The target is a bacterial dTDP-4-dehydrorhamnose 3,5-epimerase.

Target sequence: MTRVIETPLPGVLLIEPGVFGDARGFFVESFRASWLRDAGVDATFVQDNQSRSRRGVLRGLHYQRVNPQGKLVHAARGAVYDVAVDIRHGSPFFGRWFGAQLDDVSHRMLWIPPGFAHGFCVLSDEADFAYKCTQYYDPDSDAGVRWDDPAIGIDWPDSGAPYQLSDKDRRQPPLAELAAGAPGMLPAYGSAR

Starting minibinder sequence: MSEREREREYMERFLERLRREPRDIAKYAVLLSPGWVRFLKALLGDEEGRKAVEEFRRLREER

Backbone model:
Amino acid sequence: MTRVIETPLPGVLLIEPGVFGDARGFFVESFRASWLRDAGVDATFVQDNQSRSRRGVLRGLHYQRVNPQGKLVHAARGAVYDVAVDIRHGSPFFGRWFGAQLDDVSHRMLWIPPGFAHGFCVLSDEADFAYKCTQYYDPDSDAGVRWDDPAIGIDWPDSGAPYQLSDKDRRQPPLAELAAGAPGMLPAYGSAR
Amino acid sequence: MSEREREREYMERFLERLRREPRDIAKYAVLLSPGWVRFLKALLGDEEGRKAVEEFRRLREER
């Protein structure tokens, strides 16, 4: 029995699908359009992505300045700690974040609306991270927020070793710098539902 | 209703739901982070925010 659960961040939803298992393994619906529709979310997915990463890899925090993406994310194998940050300029929850473990035991998923930054770090030896997007990747608007921005204050799990990030992700600006920048550096509150 | 009033009502409804669904409490440890605690106090008022955090912590410990 699938549950769609509100989080402390308005618009961010946690989805706990029903999982059927026996000695051979498991079966789970990895997507059903009614999950979001029945929760009042009008989402049309146009692109699916998958990555494989090893323990300690951290990717994020990513967003698109123009054509912001809604994302439905899960770990197809392994475990990650997945984070959404409200970066909509003018939002009452601006800079607030939510994080959850996503793994191949619970199969829980996170719906992250357009206008949120997204990232994750790998908690298992290896993780296959999969997600559906409501907008195509737009390299001209691809952007990021610093993963360890103290103003956001994400409690990334401590594994006892430094996380491994790409050079690009390591060098992203803090949220305050983006908010103080030119118009259009961040999605606007009320423009992405 | 103002944006702040709307968001306060969202948070109050969310916290009330957690009181009724204790099996979900472990999922929201984020609410105990320093930034979230400061935000809750600003949104709900210092006393009400403190009470909400203390109640949430207590409910987590009982689980």
């Amino acid at each position: 029995m699938t549950r769609v659960i509100e989080t402390p961040l308005p618009g961010v939803l946690l989805i706990e699908p029903g999982v059927f298992g026996d000695a051979r393994g498991f079966f789970v619906e990895s997507f059903r359009a009614s999950w979001l529709r029945d929760a009042g979310v009008d989402a049309t997915f146009v692109q699916d992505n998958q990555s494989r990463s090893r323990r300690g890899v951290l990717r994020g925090l990513h967003y698109q300045r123009v054509n912001p993406q809604g994302k439905l994310v899960h770990a197809a194998r392994g475990a990650v700690y997945d984070v959404a940050v409200d970066i909509r300029h003018g939002s009452p929850f601006f800079g607030r974040w939510f994080g959850a473990q996503l793994d191949d035991v619970s199969h829980r998923m996170l719906w992250i609306p357009p206008g949120f930054a997204h990232g994750f770090c790998v908690l298992s030896d290896e993780a296959d991270f999969a997600y559906k997007c409501t907008q195509y990747y737009d390299p001209d608007s691809d952007a990021g927020v610093r993963w360890d921005d103290p103003a956001i204050g994400i409690d990334w799990p401590d594994s006892g070793a430094p996380y491994q990030l790409s050079d690009k992700d390591r060098r992203q600006p803090p949220l305050a710098e983006l908010a103080a920048g030119a118009p259009g550096m961040l999605p606007a509150y009320g423009s992405a539902r | 209703m103002s944006e702040r009033e709307r968001e306060r009502e969202y948070m109050e409804r969310f916290l009330e739901r957690l009181r009724r669904e204790p099996r979900d409490i472990a999922k929201y440890a984020v609410l105990l982070s320093p930034g979230w605690v400061r935000f809750l106090k600003a949104l709900l008022g210092d006393e009400e925010g403190r009470k909400a955090v203390e109640e949430f912590r207590r409910l987590r410990e009982e689980r």

All structures and outcomes here come from computational prediction, and none has been tested experimentally.

The first mutant is D24->L, in the binder's second helix, where D24 forms a salt bridge with target R3 and lies near target E16. It is predicted to bind far more weakly than the starting design, and no reliable pose emerges. Leucine cannot pair with arginine, so the salt bridge probably outweighs any repulsion from E16.

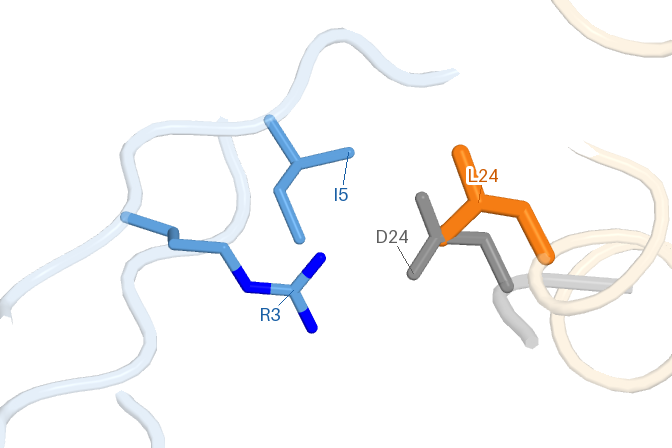
D24->L beside target R3 and I5, with the old side chain gray, the new one orange and target residues blue, as in every close-up. Only one of the repeated predictions is pictured each time, with dashes for its possible hydrogen bonds; only those that persist from model to model count as bonds in the text.

Next comes E3->I + Y10->H + R17->H, all in helix 1. E3 hydrogen-bonds to target Y189, Y10 to the target backbone at T7, and R17 to the backbone at E6. Y10 also rests on target L9 and P10. Computed binding drops sharply. The binder shifts, with I3 against target Y189 and G190, H17 against I5, and H10 keeping the T7 bond and adding one to G11 but leaving L9. The lost bonds to Y189 and E6 may matter, though no single substitution can be blamed.

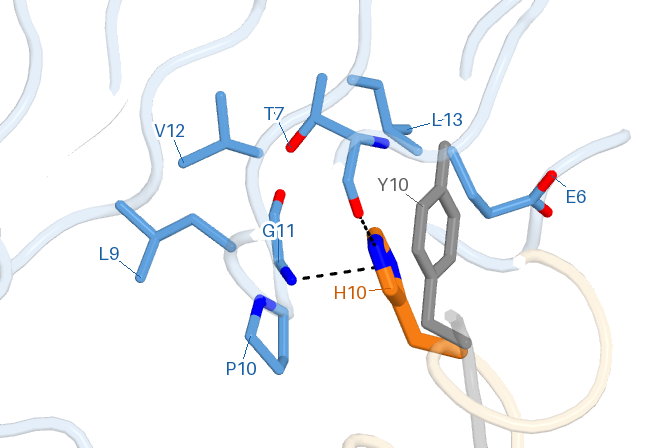
Y10->H near target T7, L9, P10 and G11, with the old binder superimposed on the mutant's pose.

Y10->Q + M11->A + V30->A changes that tyrosine again, along with M11, which lies on target P8 and F93, and V30, which touches target W97 and F98. This mutant is predicted to bind much worse, and its placement is uncertain. All three substitutions remove nonpolar surface, which plausibly leaves too little to seat the helices.

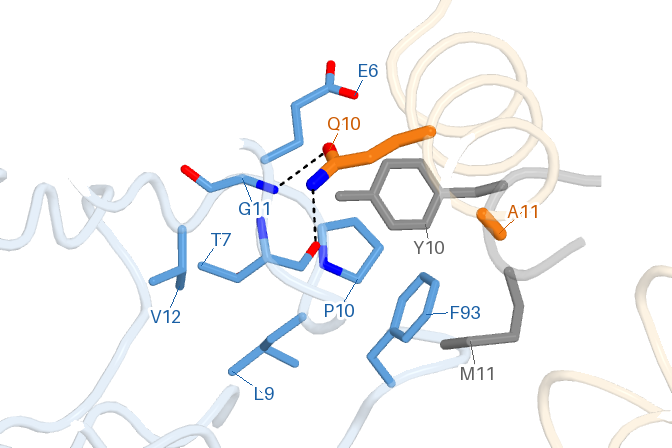
Y10->Q + M11->A near target T7, L9, P10 and F93.

In F14->Y + R23->P + S33->T, the original F14 covers target E6, T7 and P8, R23 leans on target R3 despite their shared charge, and the loop residue S33 grazes target W97 and D155. The combination is predicted to destabilize the complex severely, leaving no dependable pose. A buried hydroxyl or a proline in helix 2 could be responsible, but the effects cannot be separated.

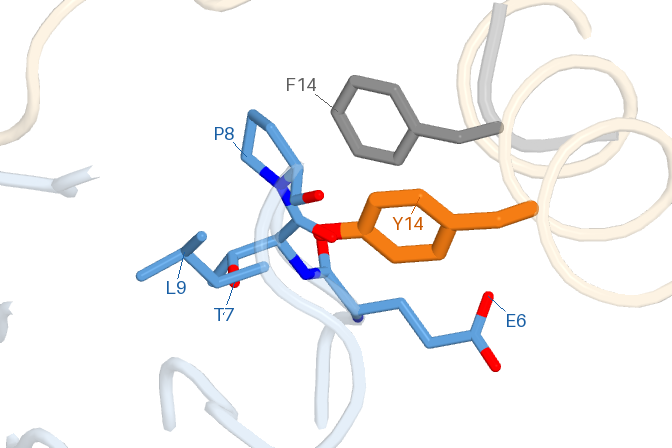
F14->Y beside target E6, T7, P8 and L9, with the mutant superimposed on the earlier pose.

M11->I + R23->Y + V30->I revisits the binder's contacts with target P8 and F93, with R3, and with W97 and F98, respectively. Computed binding goes down a long way. I11 reaches only F93, and neither Y23 nor I30 holds a steady contact. The thinner packing may explain the loss, and it shows that larger side chains need not touch more of the target.

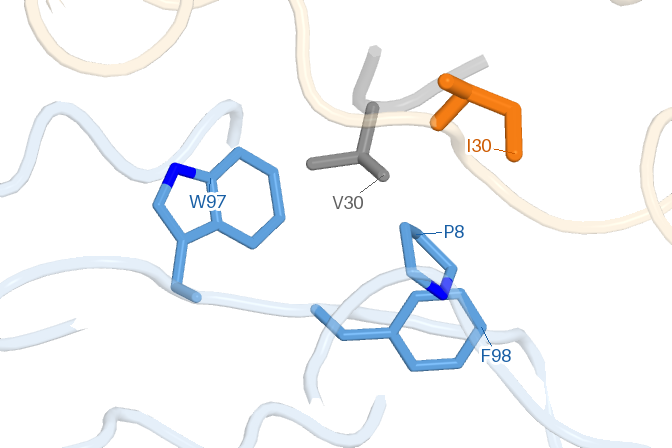
V30->I near target P8, W97 and F98.

F39->Q replaces a ring in helix 3 that sits against target F93 and R96. The mutant is predicted to bind far more weakly and cannot be placed with confidence. An amide is probably a poor substitute for a flat, nonpolar face between an aromatic ring and an arginine.

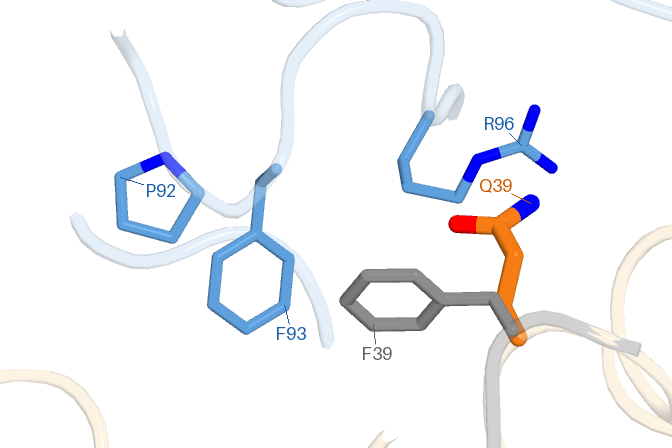
F39->Q near target P92, F93 and R96, with the mutant superimposed on the earlier pose.

M11->A now appears alone, shortening the side chain that spans target P8 and F93. Computed binding falls steeply, again without a trustworthy pose. Alanine presumably leaves a gap over this hydrophobic patch, and that alone could account for the earlier triple mutant that contained it.

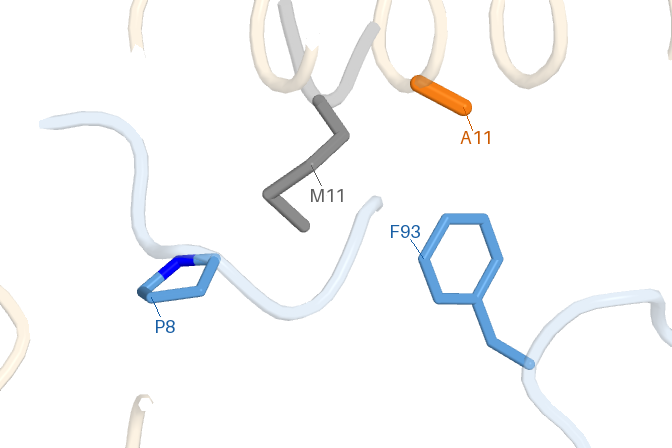
M11->A beside target P8 and F93.

F39->N returns to the ring on target F93 and R96. It is predicted to bind worse, though less drastically than the glutamine mutant. N39 keeps R96 but loses F93. Both amides suggest a need for nonpolar contact here, although the contacts do not explain why the shorter one costs less.

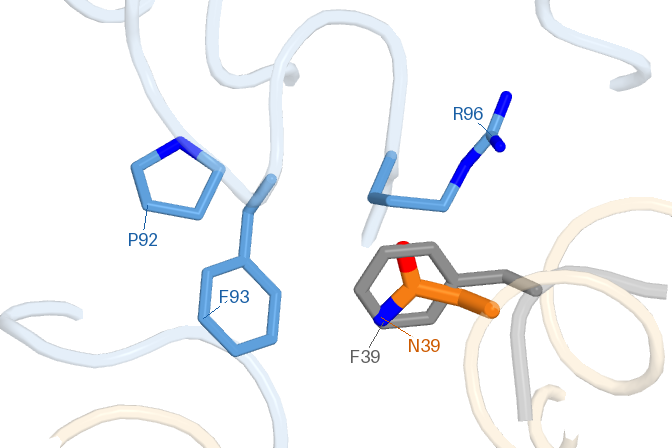
F39->N near target P92, F93 and R96.

E3->D + K27->H + G35->N touches all three helices. E3 bonds to target Y189. K27 packs against target L14 and pairs with E16, but lies near the positive R3 and R108. G35 offers only a backbone hydrogen bond to target R96. This mutant is predicted to bind more tightly and becomes the current lead. D3 rests on target P92, while H27 hydrogen-bonds to E16 and lies against L14 and R108. N35 bonds to the target backbone at G95, A151 and I152 and packs against R96, W97 and I152. That network and the relief of charge repulsion are both plausible causes, but neither is isolated.

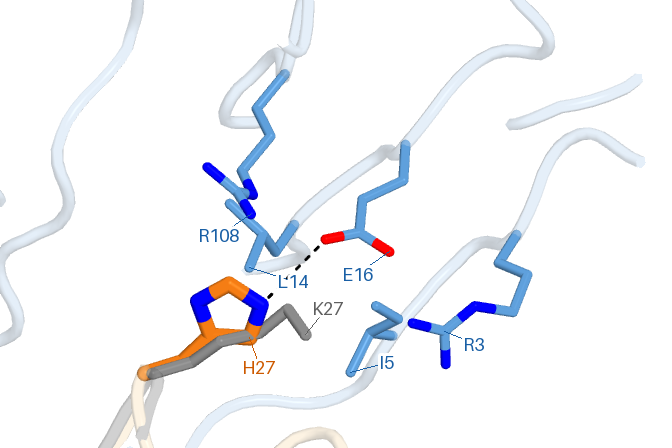
K27->H among target R3, I5, L14, E16 and R108.

On this new background, Y28->F removes a hydroxyl in helix 2 that bonds to the target backbone at E6, from a ring lying on target P8 and F98. Computed binding goes up, and the substitution is kept. F28 now touches target I5 and T7 as well, and binder N35 gains a backbone hydrogen bond with target R96. Closer nonpolar packing seems to be worth more than the hydroxyl's bond.

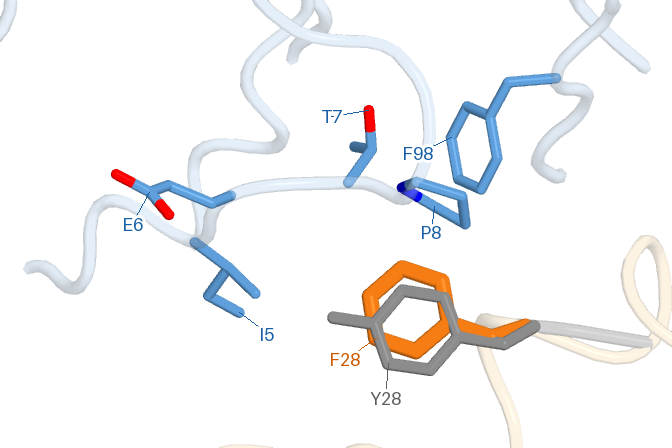
Y28->F among target I5, E6, T7, P8 and F98.

E7->A trims a helix 1 glutamate that lies against target P92 and F93. It is predicted to stabilize the complex and joins the current lead. A7 retains both contacts, so the likely benefit is that a charge no longer sits on a nonpolar surface. Alanine also suits a helix well.

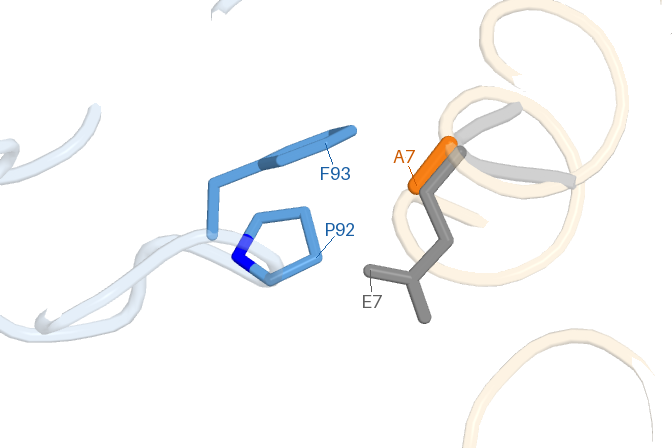
E7->A beside target P92 and F93.

N35->L exchanges the amide that bonds to target G95, A151 and I152 for a hydrocarbon of similar size. The mutant is predicted to bind much more weakly than the current lead, with no well-defined pose. Leucine would cover those backbone groups without satisfying them, which suggests that this site needs hydrogen bonding as well as filling.

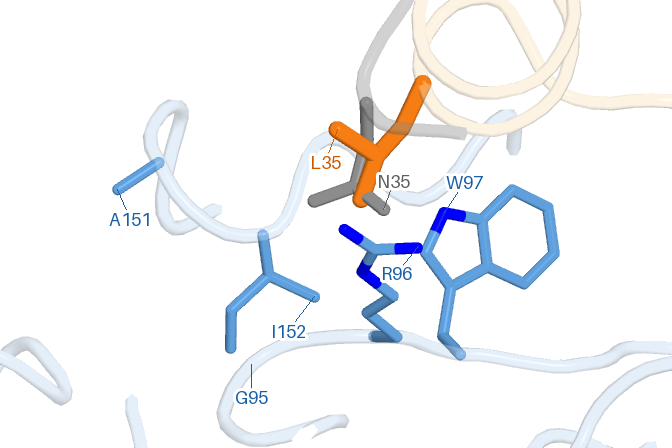
N35->L among target G95, R96, W97, A151 and I152.

M11->I, this time by itself, alters the contact with target P8 and F93. Computed binding is essentially unchanged, and the lead keeps methionine. I11 touches only F93, yet apparently supplies the bulk that alanine lacks. This points toward R23->Y or V30->I in the earlier triple mutant, although the background has since changed.

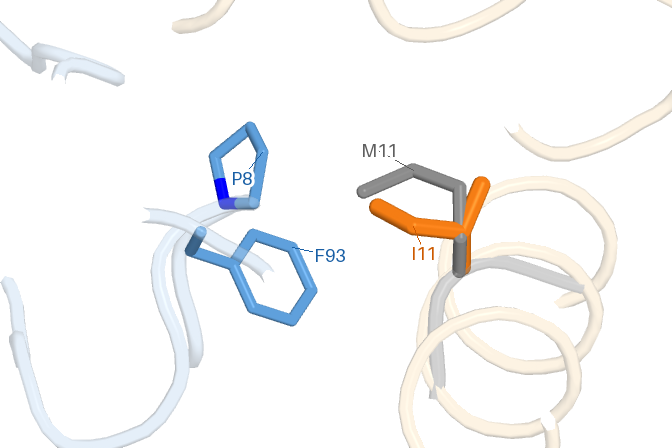
M11->I beside target P8 and F93.

I25->A shortens a helix 2 residue with no persistent target contact. The mutant is predicted to bind about as well as the current lead and is not carried forward. A25 also stays off the target, consistent with a position outside the interface, though binder M11 slips off target P8.

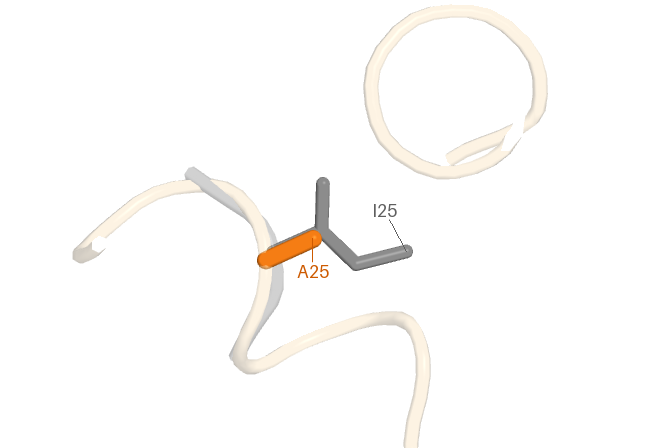
I25->A, with no target residue near enough to be drawn.

H27->F replaces the ring that lies on target L14 and R108 and hydrogen-bonds to E16. Computed binding holds level, so histidine stays. F27 gives up the E16 bond, keeps the other two contacts and adds target I5. Extra packing may compensate for the bond, or the bond may contribute little.

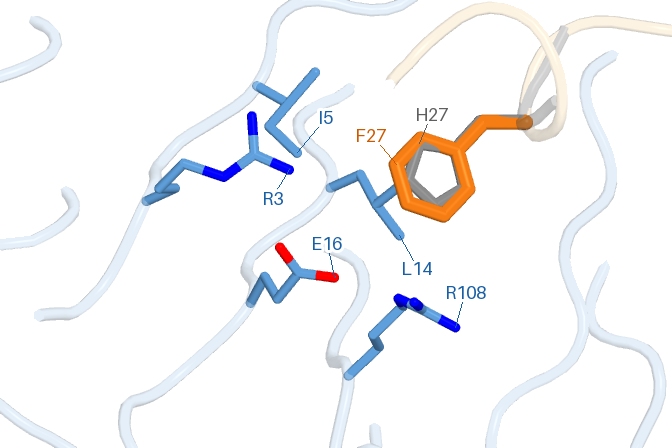
H27->F among target R3, I5, L14, E16 and R108.

A7->D puts a carboxylate where alanine meets target P92 and F93. It is predicted to bind worse than the current lead. D7 touches the same pair, but binder D3 loses target P92 and Y189, and binder Y10 loses target L9. As with glutamate, an acid seems ill suited to this patch, and aspartate may also disturb the helix.

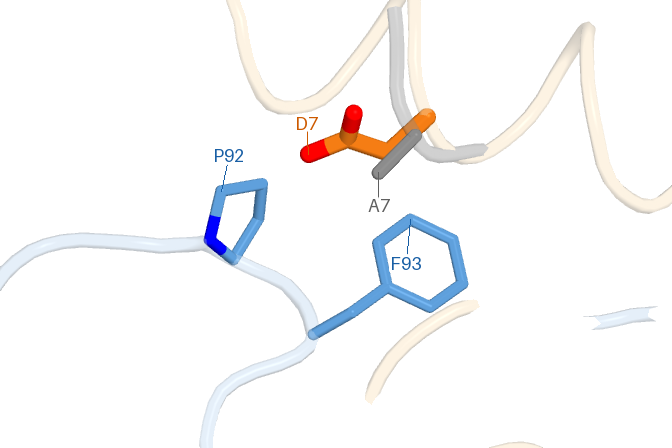
A7->D beside target P92 and F93.

The best design overall therefore carries E3->D + E7->A + K27->H + Y28->F + G35->N. It is predicted to bind far better than the starting design, with a confidently modelled interface.

Final sequence: MSDRERAREYMERFLERLRREPRDIAHFAVLLSPNWVRFLKALLGDEEGRKAVEEFRRLREER

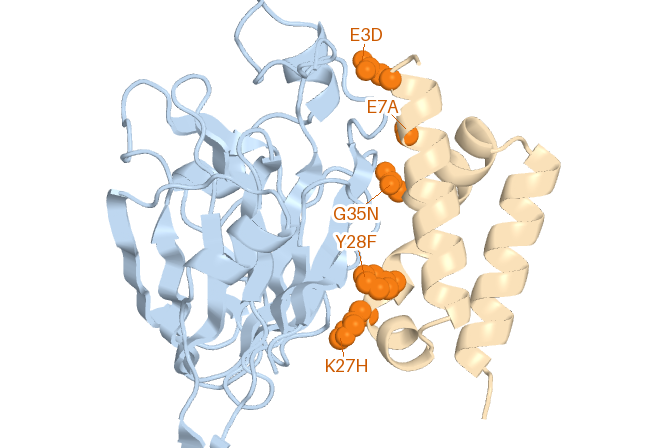
The whole final complex, with the target pale blue, the binder pale orange and the side chains that differ from the start as orange spheres.

The predictions favor a binder that covers the target's nonpolar surface around P8, F93 and F98. That means a sizeable hydrophobic residue at binder position 11, either methionine or isoleucine, phenylalanine over tyrosine at 28, phenylalanine over an amide at 39, and alanine over an acid at 7. Binder Y10, F14, V30, L31 and W36 complete this surface, but the first three change only in combinations and the last two never do, so their individual needs remain open.

Polar groups are favored at particular spots: aspartate at binder position 24, paired with target R3, and asparagine at 35, facing the target backbone at G95, A151 and I152. Leucine at either is predicted to weaken binding greatly. Position 27 accepts histidine or phenylalanine against target L14 and R108, and position 25 tolerates alanine. The models argue against stripping bulk from the contacts with target P8 and F93, placing an acid against P92 and F93, and replacing those two polar anchors with hydrocarbon.